The surface covered by this nanobody lay mainly on two helices of a response regulator from Methanoregulaceae and on the loop leading into one of them. One helix presented a cluster of phenylalanines, while the other mixed small, aliphatic and charged side chains.

The target sequence, possibly a single domain of the protein, was: MALILIVEDNETIADSLSFFVKNFARYNTLVANSAEVAYDTLRKGVIPDLIILDIRLPGMDGIDFLSKIHRDTRLKKIKVIIHSSLPVDKVREDLEKRNIFIHHILEKPSSPGDLIATIQEALKENRKE

The starting nanobody, numbered sequentially rather than by an antibody scheme, was: QVQLQESGGGLVQSGGSLRLSCAASRNISIFFDTGWYRQAPGNQRELVASIISNGFTNYVDSVKGRFTISRDIAENTVYLQMNSLNPEDTAVYYCKGIIFREGRAYHYWGKGTQVTVSS

Structure prediction before any mutation:
Amino acid sequence: MALILIVEDNETIADSLSFFVKNFARYNTLVANSAEVAYDTLRKGVIPDLIILDIRLPGMDGIDFLSKIHRDTRLKKIKVIIHSSLPVDKVREDLEKRNIFIHHILEKPSSPGDLIATIQEALKENRKE
Amino acid sequence: QVQLQESGGGLVQSGGSLRLSCAASRNISIFFDTGWYRQAPGNQRELVASIISNGFTNYVDSVKGRFTISRDIAENTVYLQMNSLNPEDTAVYYCKGIIFREGRAYHYWGKGTQVTVSS
């Protein structure tokens, strides 16, 4: 069973995401309310199969967090979905400035069906049959 | 094989109301998620409202309190009641459904219906 790390500073949004992922998609979840907490979780050896990441975070922003993950050979294979209030084109532009490519970007708000569909799609990438 | 068709769009004055209907060619209970999206000229298509299989509803903030999504299983129809319309609500409105089957998500879109709100 896959483990999904949710990185979201808004507690209501994080709880809603965790609820839907656990109860309708049937995955395990962890919540980090900041990029710093998320990175600390990874450093301590808790390696999720996928991260749902809000890139607009106080303190260390999500793009800085992605840069840290991308540079670490242990962490760079973790699948990422960006969940952002910014338009998809703006998000891709900002990532391209850092030479980062993220395949899955969901604009807030997204329907629960779109969220679950995107998680399933991301988890299937490069997995065995 | 699954088709969605919108109706109920049109021209309305600011402050007015419209009700959009989305008729499904199959039993709507097969959809995990049904909802309404809209696209104004020059913009990306955005979520307006959704309703999932257990009846939970979600709305974008700009429509909360003015729009209501509902469904009628017997009529295989999803509705969007739009009240207190303003010109910023002008867009093509699309119905969308999502079915999860055999580990896959299937996305179905209607063709859209124009809503125009005059000042």
């Amino acid at each position: 069973m896959a483990l999904i790390l949710i990185v979201e500073d808004n507690e209501t949004i994080a709880d809603s995401l965790s609820f839907f992922v656990k109860n309708f998609a049937r995955y395990n979840t962890l919540v980090a309310n900041s990029a710093e907490v998320a990175y600390d979780t990874l450093r301590k050896g808790v390696i999720p199969d996928l991260i749902i990441l809000d890139i607009r975070l106080p303190g260390m922003d999500g793009i800085d967090f992605l840069s840290k993950i991308h540079r670490d050979t242990r962490l760079k294979k973790i699948k990422v979905i960006i969940h952002s209030s910014l338009p998809v084109d703006k998000v891709r532009e900002d990532l391209e400035k850092r030479n980062i490519f993220i395949h899955h970007i969901l604009e807030k708000p997204s329907s629960p069906g779109d969220l679950i569909a995107t998680i399933q799609e991301a988890l299937k990438e490069n997995r065995k049959e | 094989q699954v088709q969605l068709q919108e109706s109920g769009g049109g021209l309305v004055q600011s402050g007015g109301s419209l009700r959009l209907s989305c008729a499904a060619s199959r039993n709507i209970s097969i959809f995990f998620d049904t909802g309404w999206y809209r696209q104004a000229p020059g913009n990306q298509r955005e979520l307006v409202a959704s309703i999932i299989s257990n009846g939970f509803t979600n709305y974008v903030d700009s429509v909360k309190g003015r729009f209501t999504i509902s469904r009628d299983i017997a009529e295989n129809t999803v509705y969007l009641q739009m009240n207190s319309l303003n010109p910023e609500d002008t867009a093509v409105y699309y119905c969308k459904g999502i079915i999860f089957r055999e580990g896959r998500a299937y996305h179905y879109w209607g063709k859209g219906t124009q809503v125009t709100v005059s000042s």

At the outset, the binder's CDR2 lay against target Phe19, Phe20 and Phe24. CDR1 met the beginning of the other target helix around Ser111 to Gly113, and CDR3 followed that helix to Lys124. All structures and outcomes described here were computed, and they remain plausible predictions that no measurement has tested. Each variant carried several swaps in the binder and was compared with the working design, the best up to that point.

The first variant, Asn58Ser with Lys96His, ranked far lower than the starting design. Binder Lys96 had formed a salt bridge with target Asp114, whereas Asn58 had only grazed target Pro112. The variant could not be placed reliably on the target. Histidine is shorter than lysine and mostly uncharged at neutral pH, so loss of the charge pair seemed the likelier cause.

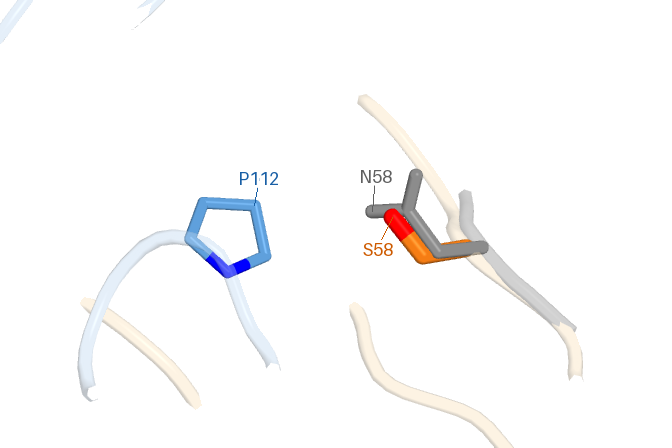
Asn58Ser beside target Pro112, with the old side chain in gray, the new one in orange and the target in blue. Dashes in these pictures mark polar contacts in a single prediction; some don't hold up in repeat predictions, and the text doesn't count them.

Phe32Asp, Ser50Pro and Asn54Arg together were strongly disfavored by the calculation, and no dependable binding geometry emerged. Binder Phe32 had nestled among target Phe24, Pro112, Gly113 and Ile116, and binder Asn54 had also touched Phe24. Charged groups probably suited this nonpolar patch poorly, while proline at position 50 may have distorted the binder's strand.

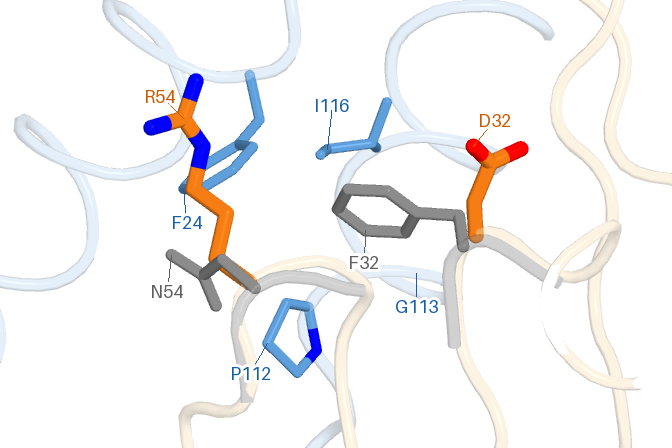
Phe32Asp and Asn54Arg, overlaid on the earlier pose, with target Phe24, Pro112, Gly113 and Ile116.

Asp33His with Ile98His was predicted to destabilize the complex greatly. Binder Asp33 had hydrogen-bonded to target Ser111 and the backbone of Gly113, and Ile98 had rested against target Gly113 and Asp114. The first turn of a helix exposes backbone amides that welcome a carboxylate. Histidine probably served them less well, although the new arrangement was too uncertain to interpret.

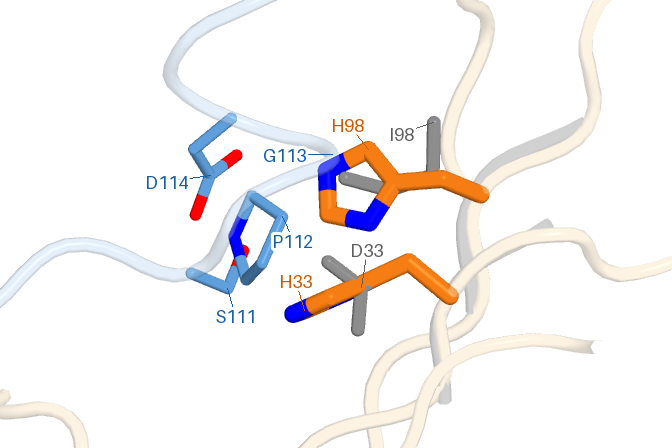
Asp33His and Ile98His, overlaid on the earlier pose, near target Ser111 to Asp114.

A variant combining Asp33Met, Asn54Tyr and Phe100Thr ranked far lower and had no credible placement. Methionine could not reproduce the hydrogen bonds of binder Asp33. Threonine also offered much less nonpolar surface than Phe100, which had covered target Gly113, Ile116, Ala117 and Gln120. Either loss could have hidden any effect of tyrosine beside target Phe24.

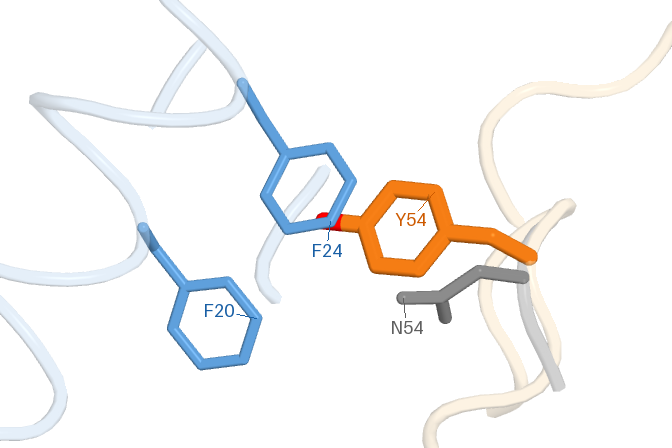
Asn54Tyr, overlaid on the earlier pose, with target Phe20 and Phe24.

With Asp33Glu, Phe56Ile and Ile99Arg, predicted affinity was essentially unchanged, and the starting design was retained. Binder Glu33 preserved the hydrogen bonds to target Ser111 and Gly113, suggesting that this site could accommodate a longer acid. Binder Ile56 still reached target Phe19 but no longer Phe20, and position 99 made no lasting contact with either side chain.

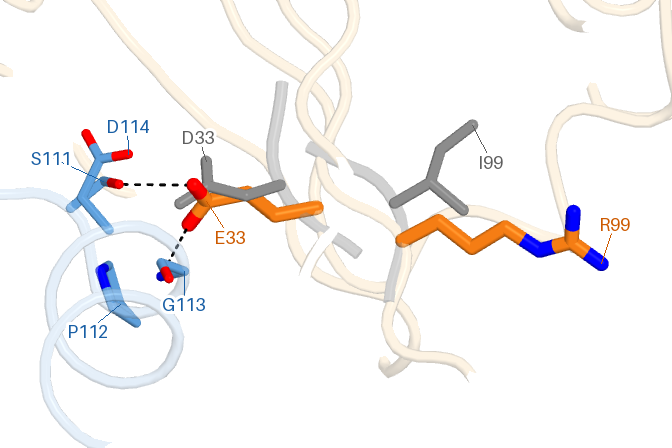
Asp33Glu and Ile99Arg, shown with target Ser111 to Asp114.

Ile52Trp, Phe56Met and Arg104Gly gave a variant that ranked lower. Binder Trp52 kept contact with target Pro112 but exchanged Phe24 for Phe20, while Met56 did not maintain the old ring's contacts with target Phe19 and Phe20. Binder position 104 was marginal before and after, so poorer coverage of the aromatic cluster was the more plausible explanation.

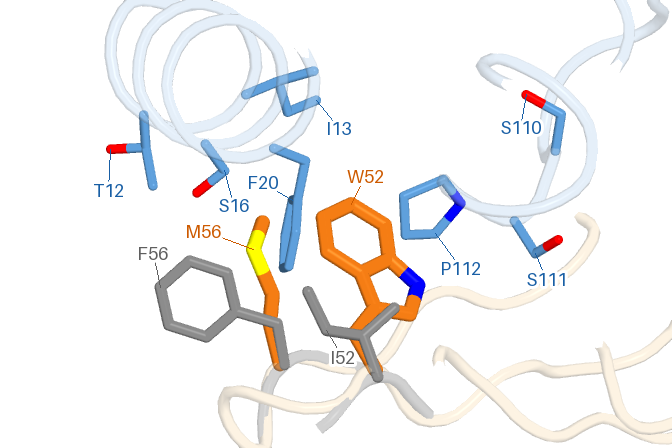
Ile52Trp and Phe56Met, with the old binder overlaid on the new pose, near target Ser16, Phe20 and Pro112.

For Phe100Ser, Ala105Thr and His107Tyr, predicted affinity was much lower, and the binder's position was unresolved. Binder Phe100 and Ala105 had both leaned on target Ala117, which His107 had lightly brushed. Replacing a broad ring with serine probably uncovered this nonpolar stretch of helix, although crowding by the two enlarged side chains could not be excluded.

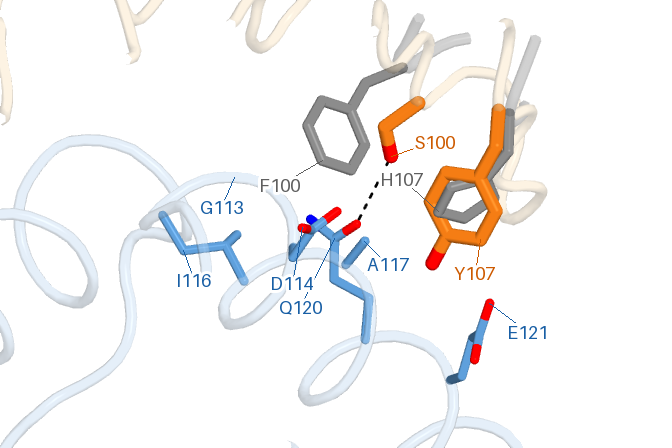
Phe100Ser and His107Tyr beside target Asp114, Ile116, Ala117, Gln120 and Glu121.

The combination of Phe32Val, Asp33Asn and Gly103His was heavily disfavored. With no trustworthy complex to inspect, several explanations remained open. Valine offered less surface to target Phe24 and Ile116, and asparagine removed the charge facing target Ser111 and Gly113. Replacing glycine may also have reshaped the binder backbone that had hydrogen-bonded to target Lys124.

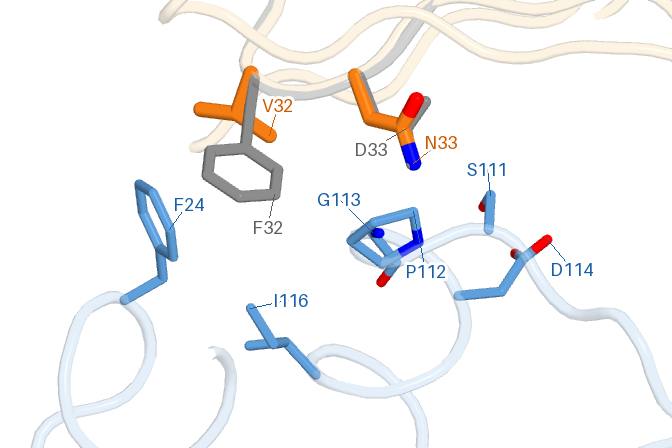
Phe32Val and Asp33Asn, overlaid on the earlier pose, with target Phe24, Ser111, Gly113 and Ile116.

Asp33Glu, Asn54Pro and His107Arg were together predicted to stabilize the complex, and this variant became the working design. Where histidine had scarcely reached the helix, binder Arg107 formed salt bridges with target Asp114 and Glu121. Binder Glu33 kept the existing hydrogen bonds, and target Phe24 lost contact with position 54 but gained it with Phe56. The hydrogen bond from binder Gly103 to target Lys124 disappeared. Because Asp33Glu had earlier appeared in a neutral variant, the long, cationic arginine was the likeliest source of the gain, though it was not tested alone.

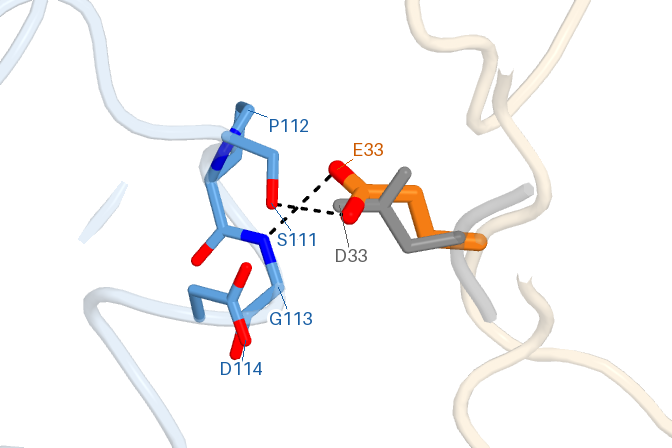
Asp33Glu beside target Ser111, Pro112, Gly113 and Asp114.

Ile52Ala with Arg107Leu ranked far below this new working design, without settling into a reliable orientation. Leucine could not form the salt bridges that binder Arg107 had made with target Asp114 and Glu121. Alanine was probably too short to reach target Phe24 as isoleucine had, so the hold on both helices may have suffered.

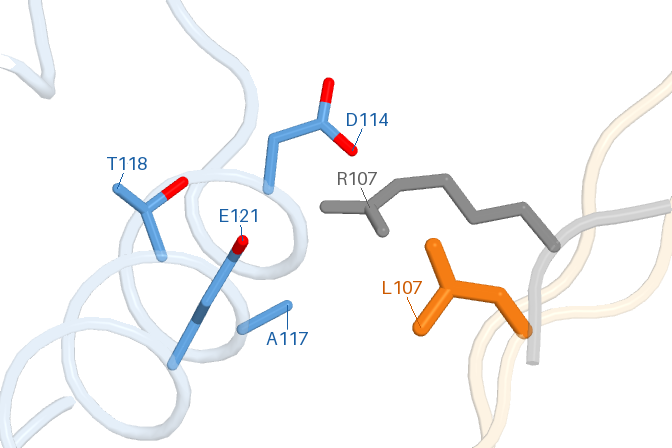
Arg107Leu with target Asp114, Ala117, Thr118 and Glu121.

Pairing Glu33Met with Phe100Asn lowered predicted affinity sharply and left the binding mode undefined. The first swap removed the carboxylate bonded to target Ser111 and Gly113. The second put a small amide where a ring had covered target Ile116, Ala117 and Gln120. The result echoed earlier losses at these binder positions without separating their contributions.

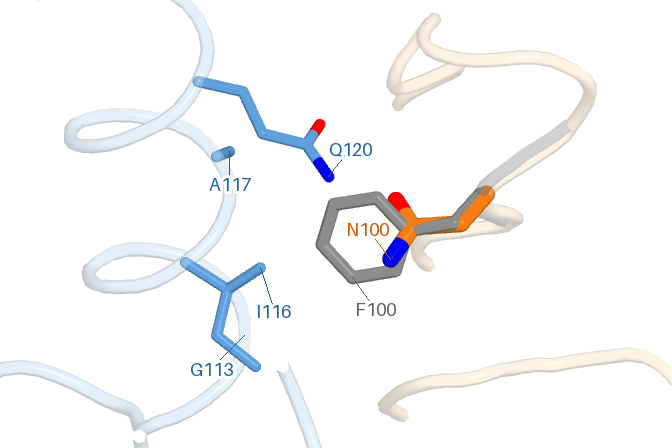
Phe100Asn, overlaid on the earlier pose, with target Gly113, Ile116, Ala117 and Gln120.

Ile52Leu with Phe100Leu was favored by the calculation, and both swaps were carried forward. Binder Leu52 touched target Phe20, Phe24 and Pro112, where isoleucine had by then reached only Phe24. Branching farther from the backbone may have fitted this patch better. Binder Leu100 retained only target Ala117, suggesting that a smaller nonpolar residue sufficed there. Elsewhere, binder Pro54 met target Phe24, Ala105 met target Glu121, and Arg107 gained a hydrogen bond to target Thr118.

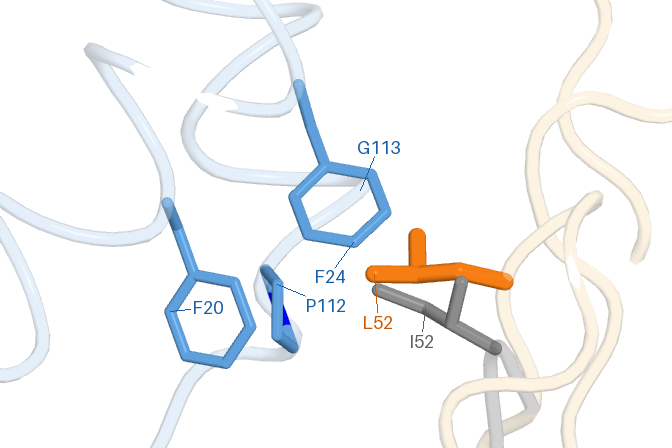
Ile52Leu among target Phe20, Phe24, Pro112 and Gly113.

A variant carrying Pro54Trp, Asn58Tyr and Arg104Pro ranked higher and became the working design. Binder Tyr58 kept the contact with target Pro112 and extended it to Phe20, while Trp54 lay against target Phe24. In CDR3, Pro104 met target Glu121, where arginine had made no stable contact, and backbone hydrogen bonds linked binder Glu102 to target Lys124 and binder Ala105 to target Glu121. Binder Gln44 also reached target Pro87. In exchange, binder Leu52 lost target Phe20 and Pro112, and Phe32 lost target Phe24. Added aromatic surface and a stiffer loop may both have helped.

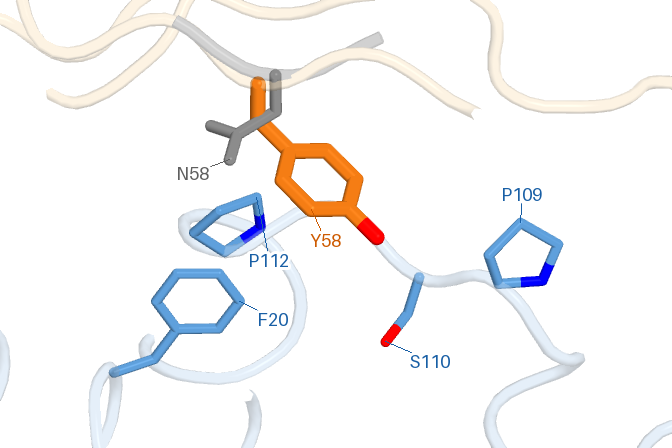
Asn58Tyr with target Phe20, Pro109, Ser110 and Pro112.

Phe32Tyr and Tyr58Val were predicted to destabilize the complex severely, and no reliable structure of it resulted. Valine was unlikely to span target Phe20 and Pro112 as binder Tyr58 had done. The hydroxyl added at position 32 may also have lacked room or a polar partner near target Gly113 and Ile116.

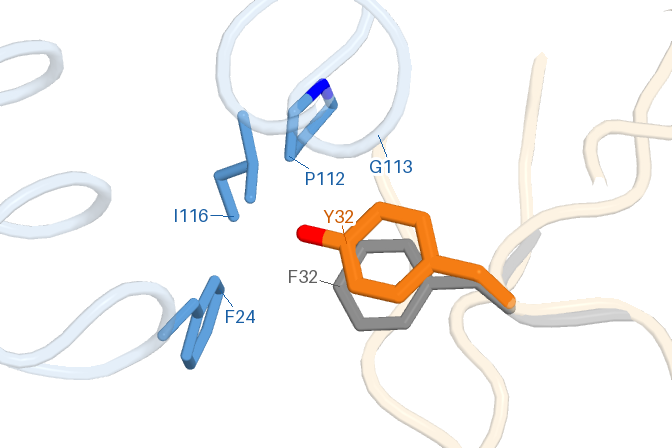
Phe32Tyr, overlaid on the earlier pose, with target Phe24, Pro112, Gly113 and Ile116.

After the swaps Glu33Ile, Ser50Phe and Phe56Leu, predicted affinity was far lower and the interface could not be defined. Isoleucine had no side-chain acceptor for target Ser111 or Gly113. Phenylalanine may have crowded target Ser111 and Pro112, which serine had just skimmed, and leucine removed a ring that had contacted target Phe19, Phe20 and Phe24.

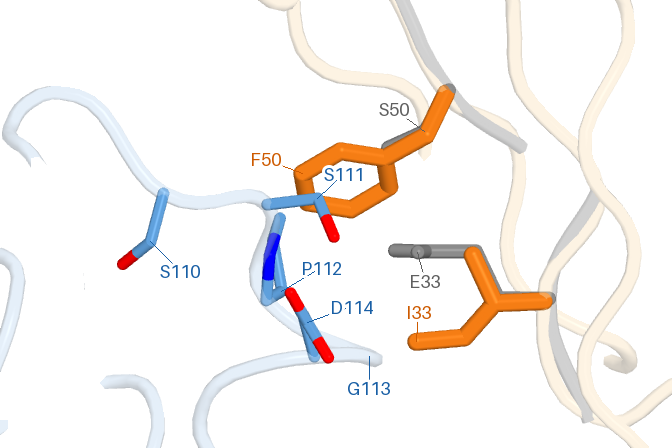
Glu33Ile and Ser50Phe, overlaid on the earlier pose, near target Ser110 to Asp114.

Trp54Ile, Ile98His and Leu100His were jointly disfavored by a wide margin, with no convincing fit to the target. The original side chains had rested on target Phe24, Asp114 and Ala117, respectively. Polar imidazoles were probably poor replacements for aliphatic groups close against the helix, while the effect of shrinking binder position 54 remained unknown.

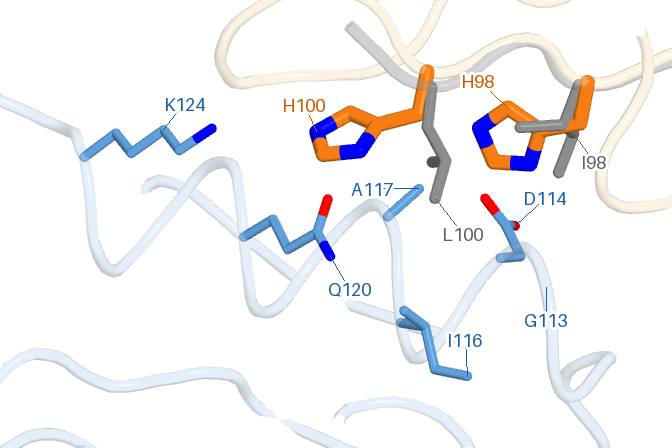
Leu100His and Ile98His, overlaid on the earlier pose, with target Gly113, Asp114, Ala117 and Gln120.

The variant with Phe32Ser, Leu52Phe and Ile98Val ranked far lower, and its contacts were uncertain. Serine presumably vacated the space that binder Phe32 had filled beside target Gly113 and Ile116. Valine shortened the side chain resting on target Asp114, and a ring at binder position 52 may have fitted poorly beside target Phe24.

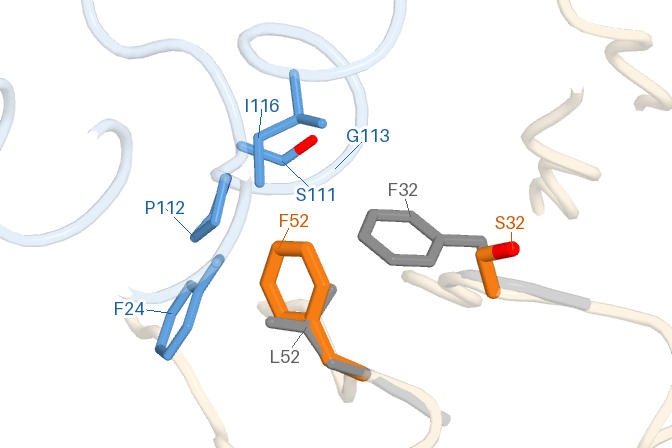
Leu52Phe and Phe32Ser, overlaid on the earlier pose, with target Phe24, Pro112, Gly113 and Ile116.

The best design overall thus carried Asp33Glu, Ile52Leu, Asn54Trp, Asn58Tyr, Phe100Leu, Arg104Pro and His107Arg. It ranked far higher than the starting nanobody, and its interface was predicted with confidence.

Its sequence was: QVQLQESGGGLVQSGGSLRLSCAASRNISIFFETGWYRQAPGNQRELVASILSWGFTYYVDSVKGRFTISRDIAENTVYLQMNSLNPEDTAVYYCKGIILREGPAYRYWGKGTQVTVSS

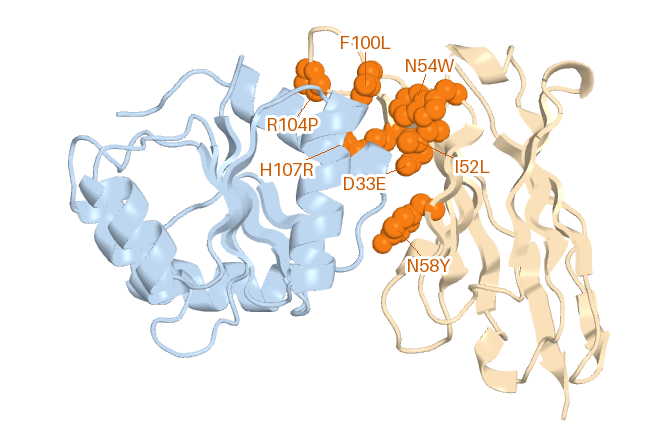
The whole final complex, with the target in pale blue, the binder in pale orange and side chains that differ from the start as orange spheres.

Taken together, the predictions favored a binder that matched three neighboring features of the target. The patch formed by target Phe19, Phe20, Phe24 and Pro112 was best covered by binder Leu52 and the aromatic rings of Trp54, Phe56 and Tyr58. At the beginning of the adjacent helix, they favored aspartate or glutamate at binder position 33 to hydrogen-bond with target Ser111 and Gly113, with binder Phe32 seated against target Gly113 and Ile116. Along that helix, they favored binder Lys96 and Arg107 opposite the target acids Asp114 and Glu121, nonpolar residues at binder positions 98 and 100, and a CDR3 loop containing Pro104 that made backbone hydrogen bonds with target Glu121 and Lys124.

The calculation disfavored variants that removed the binder's acid at 33 or its positive charge at 96 or 107, replaced Phe32 or Ile98, or made position 100 polar. The same held for alanine or an aromatic ring at 52, and for proline or phenylalanine at 50. Because every swap was accompanied by others, these preferences were inferences, best supported at positions 32, 33 and 100, where the pattern recurred across many variants.